Client: The target is an ImmA/IrrE family metallo-endopeptidase from Rhodococcus sp. SGAir0479.

Target sequence: MSVETVAQIRERARNDAWAVLDQYWDDGVFPVDPIKVAGAMGIKVYSASLESDCFGMIIGAPDGSADIYLDADQPLNRLRFTCAHEIGHYVDNTSKIDGTELAFVDRRSDAGRGTAPEVYANEFAGSLLMPADQISRELERNPSMTPMELAAKFEVSLDAMRYRLNLLKNG

Starting minibinder: MLDDYPKVTIKVSKEDGIYRLEVEMDGEKDIRYVNEDGTLASEENGDHLPKYVLKLLLKVMKIVLESKQ

The two are predicted to dock like this:
């Protein structure tokens, strides 16, 4: 039994995010709407009022689909990342786990834990929201765009966009 | 932008080994009392959520309740 390295987990997550966008999202449409992506995948999304420490949850159904619950009071950029993160858990787990056992919660107190499922889900979310080919097309159209301007256009944090750009630099 | 999506309120609390799960959707409130072993402690009213969803919600919210100390 082989153990995935962090780099291998991240590469798998990036490839999976690309495949999801290829199948479920329109090329060149900005920003990516993770809630619509979830809907296209058959995942039901709810606007939720959750317990005080929760950004969102994903709960699997017996038929292999899932429900995502998003706390409605969070800032929009965090809500979008939360949704993409939960889709990541769905993709990572659909072939390995009975759908009735898929259950994750994303809490405000979590510090970005380094567990394999969380590493996967975070990398998946970043890749889904900041597709490499769409960043490249924006820079071809306007080579002077700063990381801050790209972050605004993709509706992600500056830190997330800088991390993404560093990953793409030596590809 | 969740205005077009179903709205739900989910509350979980625990008193004397009994979980109280409250789910509200579209103005309809469903309250269930569940024993620690997952069996219903009270008569079931309505069927807004399947039992597997109730079981999984309790599992997740139990973690949240316990982290509050």

Consultant: Every structure and effect here is computed, with no lab measurement behind it.

Client: The first step is K7H+V12R+M25L. On the binder's strands, K7 grazes target S47, V12's backbone hydrogen-bonds to target E51, and M25 rests on target Y46. Predicted gain, loss or no change?

Consultant: A predicted loss. H7 adds hydrogen bonds to target S47 and S49, and the other two keep their contacts. But the binder shifts, pulling its V8 off target A48 and its L2 off target A72, which may outweigh the additions.

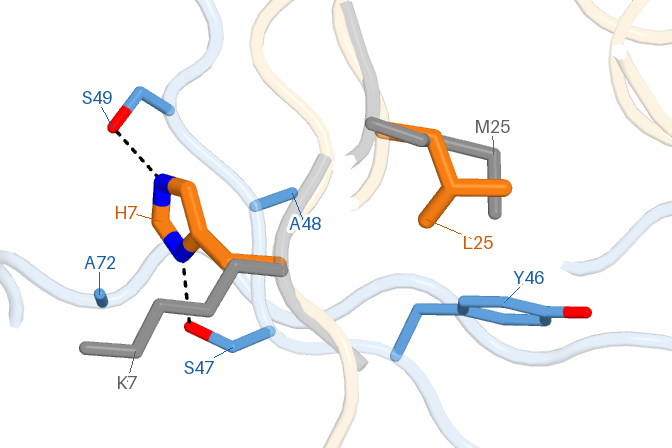
K7H and M25L near target Y46, S47 and S49, with old side chains gray, new ones orange and target residues blue. Each close-up shows one of several predicted models, with close polar atoms joined by dashes; only those that persist from model to model count as bonds in the text.

Client: Next is L2I+T9V+L56D. Loop residue L2 nestles against target S47, L70, A72 and L79, T9 meets target S49, and helix residue L56 covers target I59 and T100. What happens to predicted engagement?

Consultant: It probably weakens, and the binder cannot be placed reliably. Putting a charge against greasy target I59 is one plausible cause.

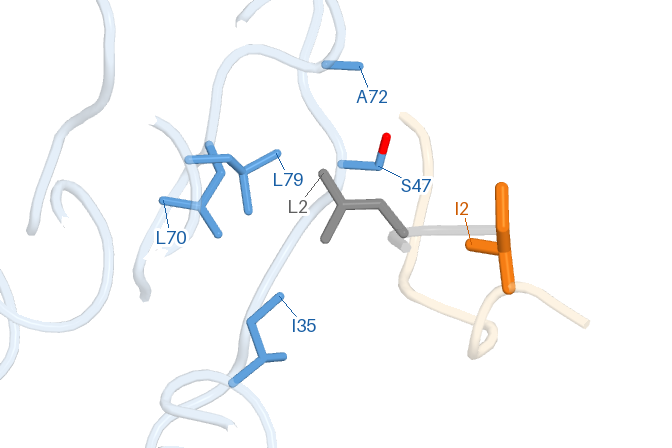
L2I laid onto the earlier pose, near target L70, A72 and L79.

Client: Say whether P6V+I10L+V64R raises predicted binding. P6 and I10 pair backbones with target S47 and S49, their side chains meeting target Y46 and target L50 and Y69, respectively. Helix residue V64 skims target E51, V105 and R107.

Consultant: It doesn't; it lowers it sharply, leaving no trustworthy pose. Two mutations fall along the strand pairing and may disturb it, but their effects cannot be separated.

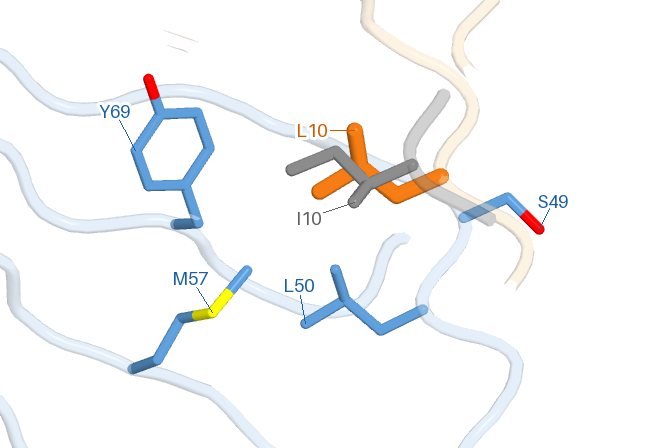
I10L beside target L50, M57 and Y69.

Client: Is K11H+V12H+V53E predicted to bind less well than the running best? K11 brushes target E51, V12's backbone bonds to it, and loop residue V53 just reaches target Y69.

Consultant: Yes, far less well in the prediction, with uncertain placement. Such light side-chain contacts don't explain so large a drop.

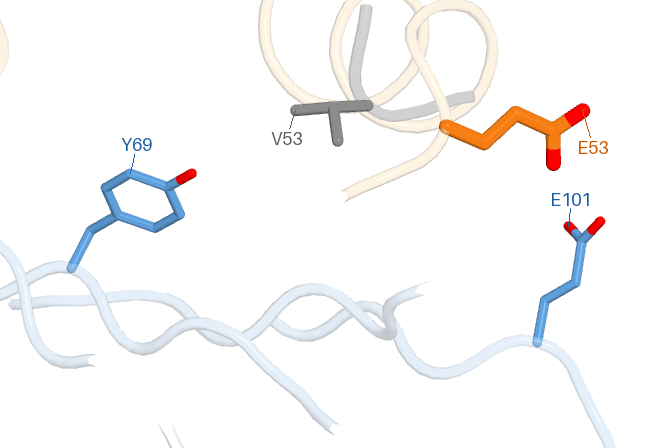
V53E with target Y69 and E101.

Client: Take P6Y+L56M+K68T. P6 lies on target Y46, L56 on target I59 and T100, and helix residue K68 has no lasting contact. Would you expect a destabilised complex?

Consultant: Yes, it is likely destabilised, and no dependable pose emerges. A bulky ring might fit poorly where the binder's strand pairing begins, though that is conjecture.

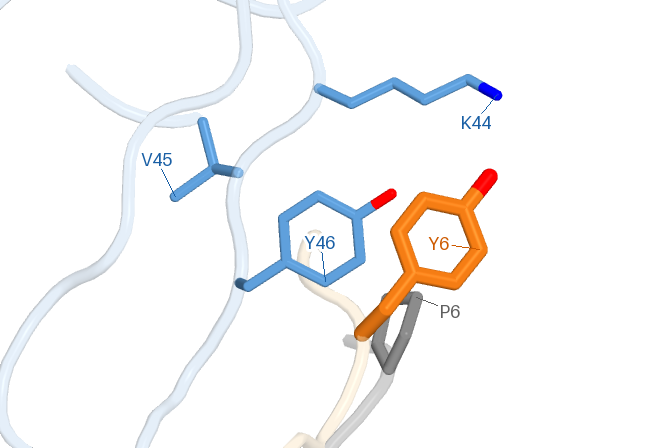
P6Y near target K44, V45 and Y46.

Client: Is K11R+V12R+V64Y predicted to strengthen or weaken binding? K11 and V12 sit by target E51, and V64 lightly meets target E51, V105 and R107.

Consultant: Predicted to weaken it, with the pose unresolved. Arginines near a glutamate look attractive, but there is no reliable sign of a salt bridge.

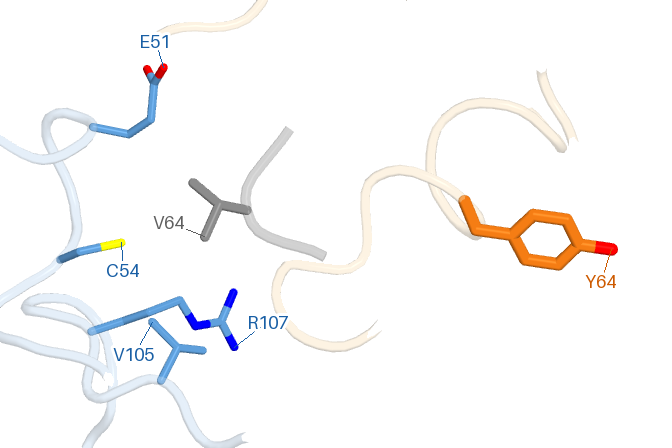
V64Y laid onto the earlier pose, among target E51, C54, V105 and R107.

Client: Now L49Y+P50F+I63Q. Loop residues L49 and P50 make no steady contact, and helix residue I63 grazes target R107. Gain, loss or no change?

Consultant: A predicted gain, so this becomes the running best. Y49 reaches target A61 and P62, while F50 stays unengaged. Q63 lies against target V105 and forms a backbone hydrogen bond with target R107, and binder L56 adds target E101 and A103. Better seating of the helix may be the reason, though no single mutation can be credited.

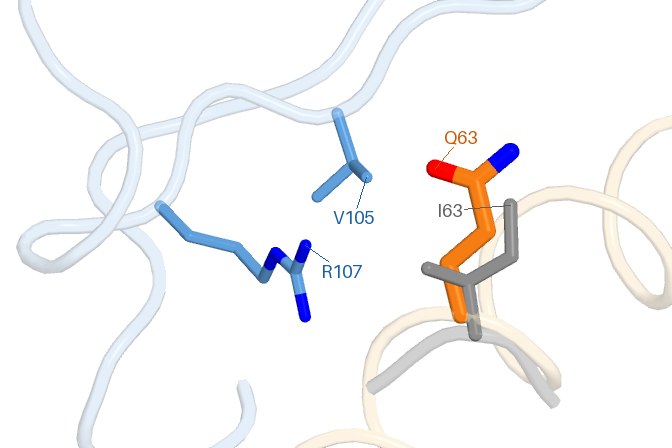
I63Q beside target V105 and R107.

Client: Predict the consequence of L2S+Y5L+P6E. In the opening loop, L2 meets the target patch around L79, Y5 covers target I35 and V45, and P6 lies on target Y46.

Consultant: Probably no change in engagement, so the running best stands. S2 gives up most of leucine's contacts, L5 extends to target Y46 and S47, and E6 preserves the backbone bond to target S47. Losses and gains may cancel.

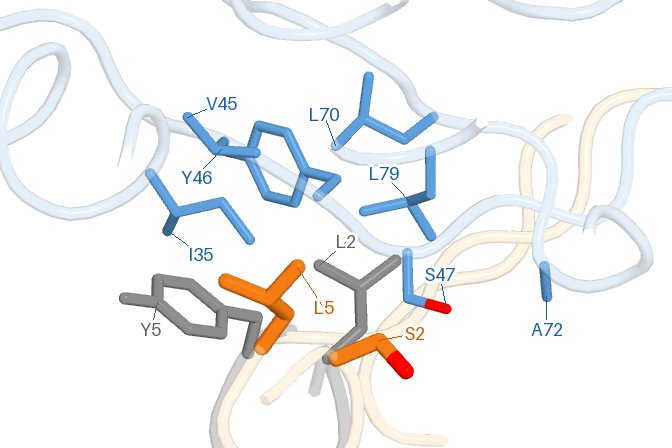
Y5L and L2S near target I35, V45, Y46 and L79.

Client: Does K7W+M25L+L56M raise predicted binding? K7 brushes target S47, M25 touches target Y46, and L56 spans target I59, E101 and A103.

Consultant: It doesn't; it lowers it. W7 spreads over target S47, A48, S49 and A72, while L25 and M56 keep the old partners. The contacts don't account for the loss, and a larger footprint is evidently no guarantee.

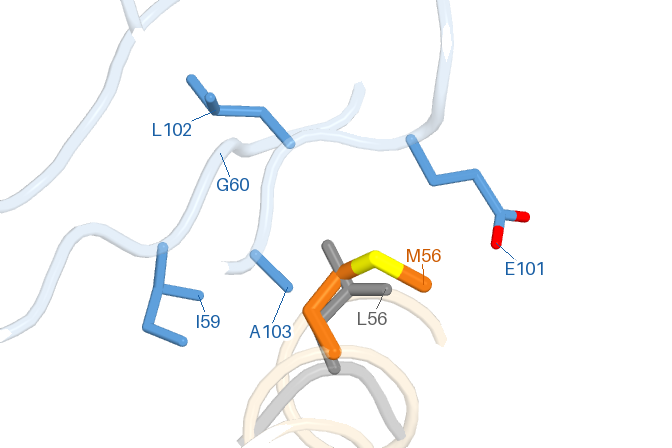
L56M beside target I59, E101 and A103.

Client: Would P6L+K55N+S67W be expected to bind less well? P6 rests on target Y46. On the helix, K55 forms a salt bridge with target E101, and S67 hydrogen-bonds to target R107.

Consultant: Yes, it is expected to bind much less well, with no convincing placement. Asparagine lacks lysine's charge and tryptophan lacks serine's hydroxyl, so two polar links may go at once.

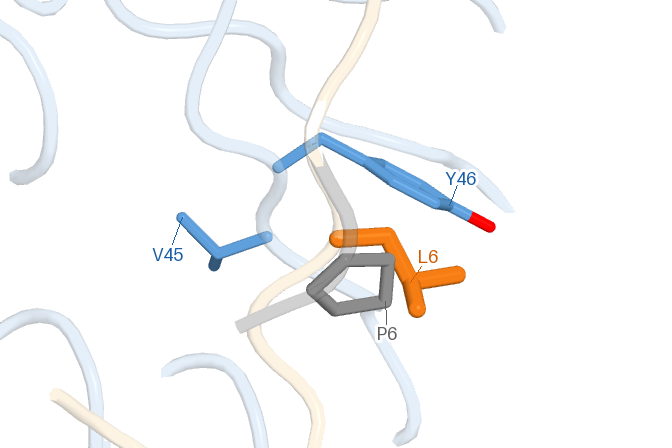
P6L near target V45 and Y46.

Client: Would you expect Y5R+Y49I+L56K to destabilise the complex? Y5 covers target I35 and V45, Y49 meets target A61 and P62, and L56 spans target I59, E101 and A103.

Consultant: Yes, it likely does. R5 touches more of the target and K56 bonds to target G60's backbone, but I49 disengages and binder L2 loses target S47, L70 and L79. Those losses, or charges placed on nonpolar surfaces, may be the cost.

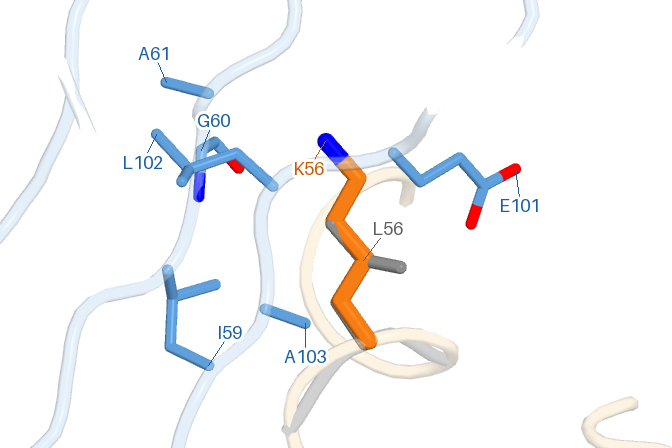
L56K near target I59, G60, E101 and A103.

Client: Is P6E+K11T+V53S predicted to strengthen or weaken binding? P6 lies on target Y46, K11 skims target E51, and V53 skims target I59 through P62.

Consultant: Predicted to strengthen it, and all three carry forward. E6 forms a salt bridge with target K44, T11 stays peripheral, and S53 lets go. The binder's loop resettles: Y49 leaves the target, while K51 gains a salt bridge and Y52 a hydrogen bond to target D67. These polar links plausibly help, although P6E also appeared in a neutral step and cannot claim the gain alone.

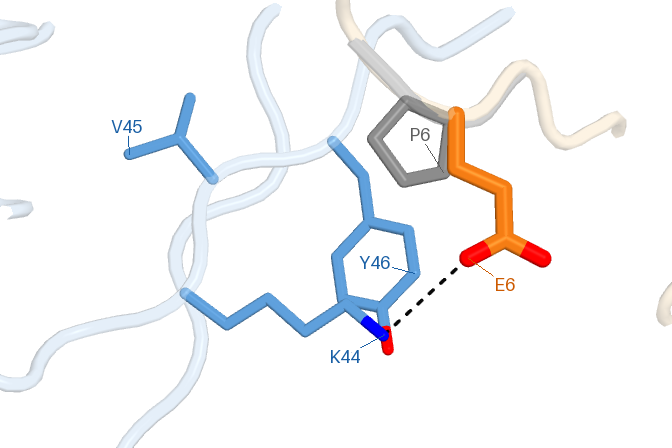
P6E beside target K44, V45 and Y46.

Client: Consider L2W+E6D+Y52M. L2 meets target S47, L70 and L79, and E6 pairs with target K44. Loop residue Y52 lies on target I59 and G60 and hydrogen-bonds to target D67 and Y69. Gain, loss or no change?

Consultant: A predicted loss. W2 and D6 keep the old contacts. M52 touches target I59 and A103 but has no hydroxyl for those hydrogen bonds, and binder K51 loses its bridge to target D67. That points toward the loop as the likely cause.

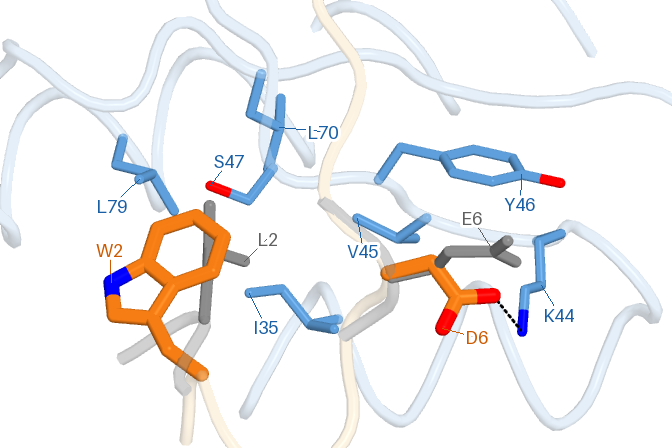
L2W and E6D near target K44, Y46, L70 and L79.

Client: What does E6Q+I10L+L57F do to predicted engagement? E6 bridges to target K44, I10 fits against target L50, M57 and Y69, and helix residue L57 grazes target I59.

Consultant: It probably weakens it. L10 keeps its partners and F57 leans on target I59, but neutral Q6 drops the salt bridge. Binder Q63 also loses its hold on target A103 and F104, so either region could be responsible.

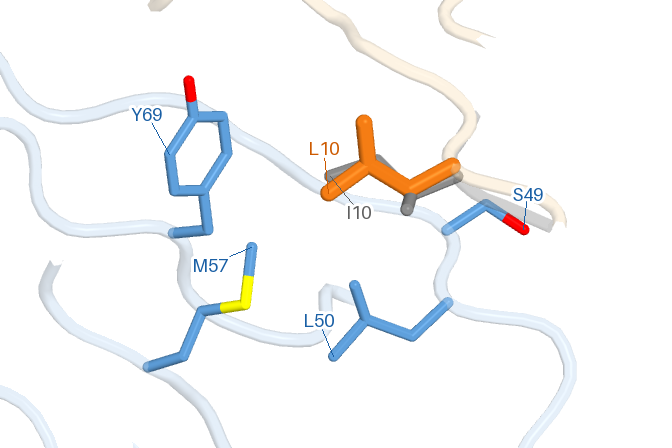
I10L with target S49, L50, M57 and Y69.

Client: Say whether K51N+L56D+V60A raises predicted binding. K51 pairs with target D67, L56 spans target I59, E101 and A103, and helix residue V60 sits on target M57, I59 and A103.

Consultant: It doesn't; it falls steeply, and the pose becomes unreliable. The mutations remove a positive charge, put an acid near target E101 and shrink a hydrophobic contact. Each could hurt.

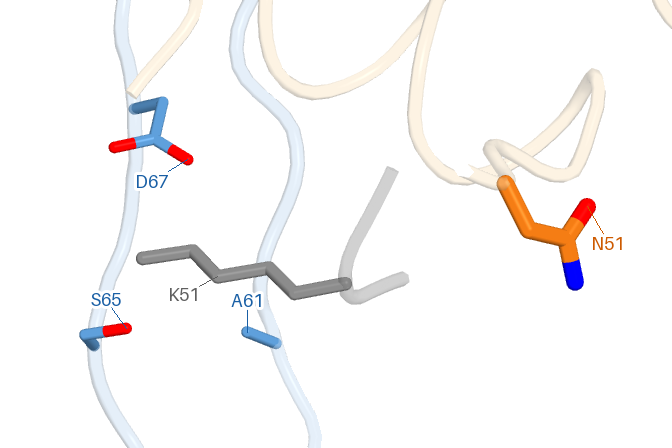
K51N laid onto the earlier pose, near target A61, S65 and D67.

Client: Is M25Q+Q63K+E66L predicted to bind less well? M25 rests on target Y46, Q63 hydrogen-bonds to the backbone of target A103 and V105, and helix residue E66 forms a salt bridge with target R107.

Consultant: Yes, less well as modelled. Q25 and L66 hardly reach their partners, and K63 touches target V105 without the hydrogen bonds. An amide can both donate and accept such bonds, while lysine only donates, which may contribute alongside the lost salt bridge.

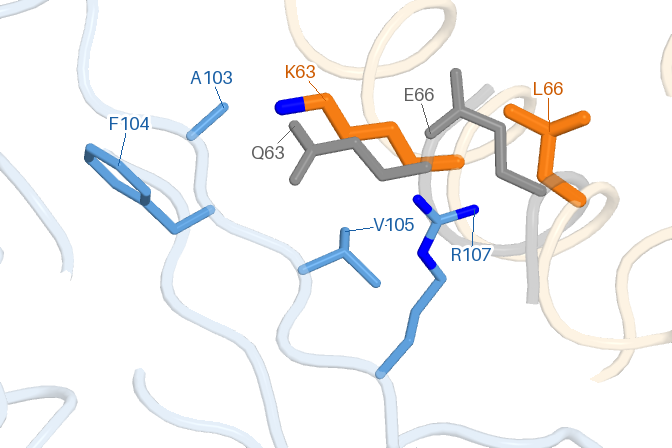
Q63K and E66L near target A103, F104, V105 and R107.

Client: Would you expect Y5L+L21F+L56T to destabilise the complex? Y5 covers target I35 and V45, strand residue L21 has no steady contact, and L56 spans target I59, E101 and A103.

Consultant: No, the complex is likely stabilised, making this the running best. L5 adds target Y46 and S47, F21 just reaches target I59, and T56 makes only glancing contacts. Binder Q63 has its backbone bond to target R107 again. The smaller threonine may let the helix settle, but nothing isolates it.

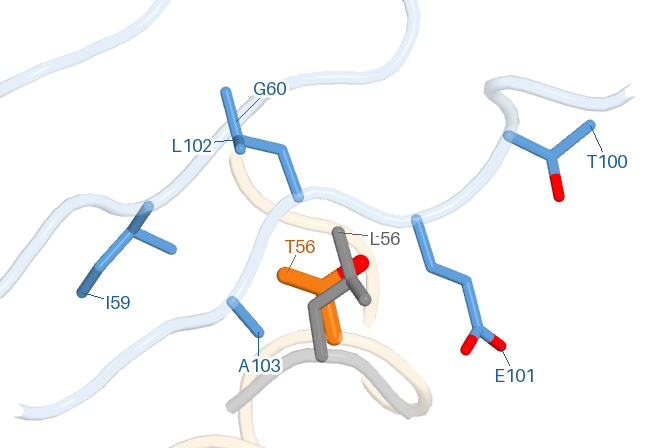
L56T near target I59, G60, L102 and A103.

Client: Is T11K+T56M+Q63M expected to strengthen or weaken binding? T11 skims target E51, T56 skims target I59, G60, L102 and A103, and Q63 bonds to the backbone of target A103 and V105.

Consultant: Predicted to weaken it. K11 meets target E51, and M56 presses on target E101, L102 and A103. M63 keeps the backbone bond to target R107, but its side chain cannot replace glutamine's bonds, and binder V60 leaves target A103. Added bulk seems a poor trade for those interactions.

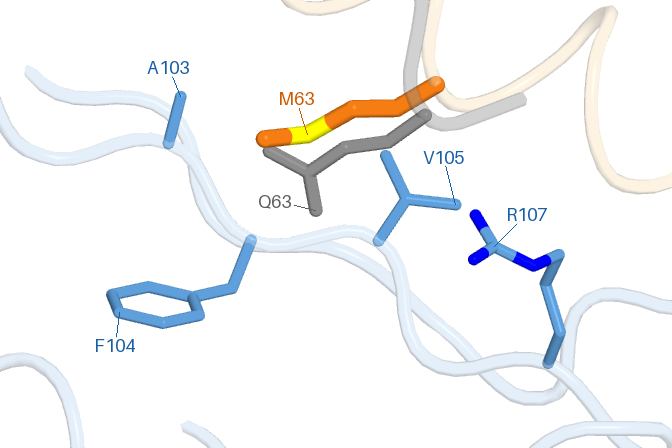
Q63M against target A103, F104, V105 and R107.

Client: Which design is best overall?

Consultant: The one combining L49Y+P50F+I63Q, P6E+K11T+V53S and Y5L+L21F+L56T. It is predicted to bind far better than the start, with a confidently modelled interface.

Final sequence: MLDDLEKVTITVSKEDGIYRFEVEMDGEKDIRYVNEDGTLASEENGDHYFKYSLKTLLKVMKQVLESKQ

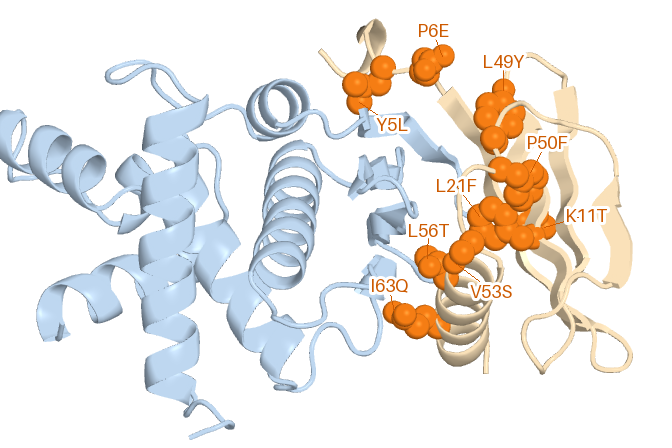
The whole final complex, target pale blue and binder pale orange, with side chains that differ from the start as orange spheres.

Client: What does this target want from a binder?

Consultant: The predictions favor a strand whose backbone pairs with target S47 and S49, through binder positions 6, 8 and 10. Nonpolar L5, V8, I10 and M25 cover the target surface around I35, V45, Y46, L50 and Y69, and an acid at binder position 6 complements target K44.

In the loop, they favor binder K51 and Y52, offering a positive charge and a hydroxyl to target D67. The helix suits a small T56, a hydrophobic V60 against target I59 and A103, and the amide of Q63 against the target backbone at A103 and V105. Binder K55 and K59 pair with target E101, and binder E66 with target R107.

They disfavor stripping out those polar links, placing a charge or methionine at binder position 56, or putting valine, leucine or tyrosine at position 6. Since the mutations always come in groups, these preferences are inferences about each position.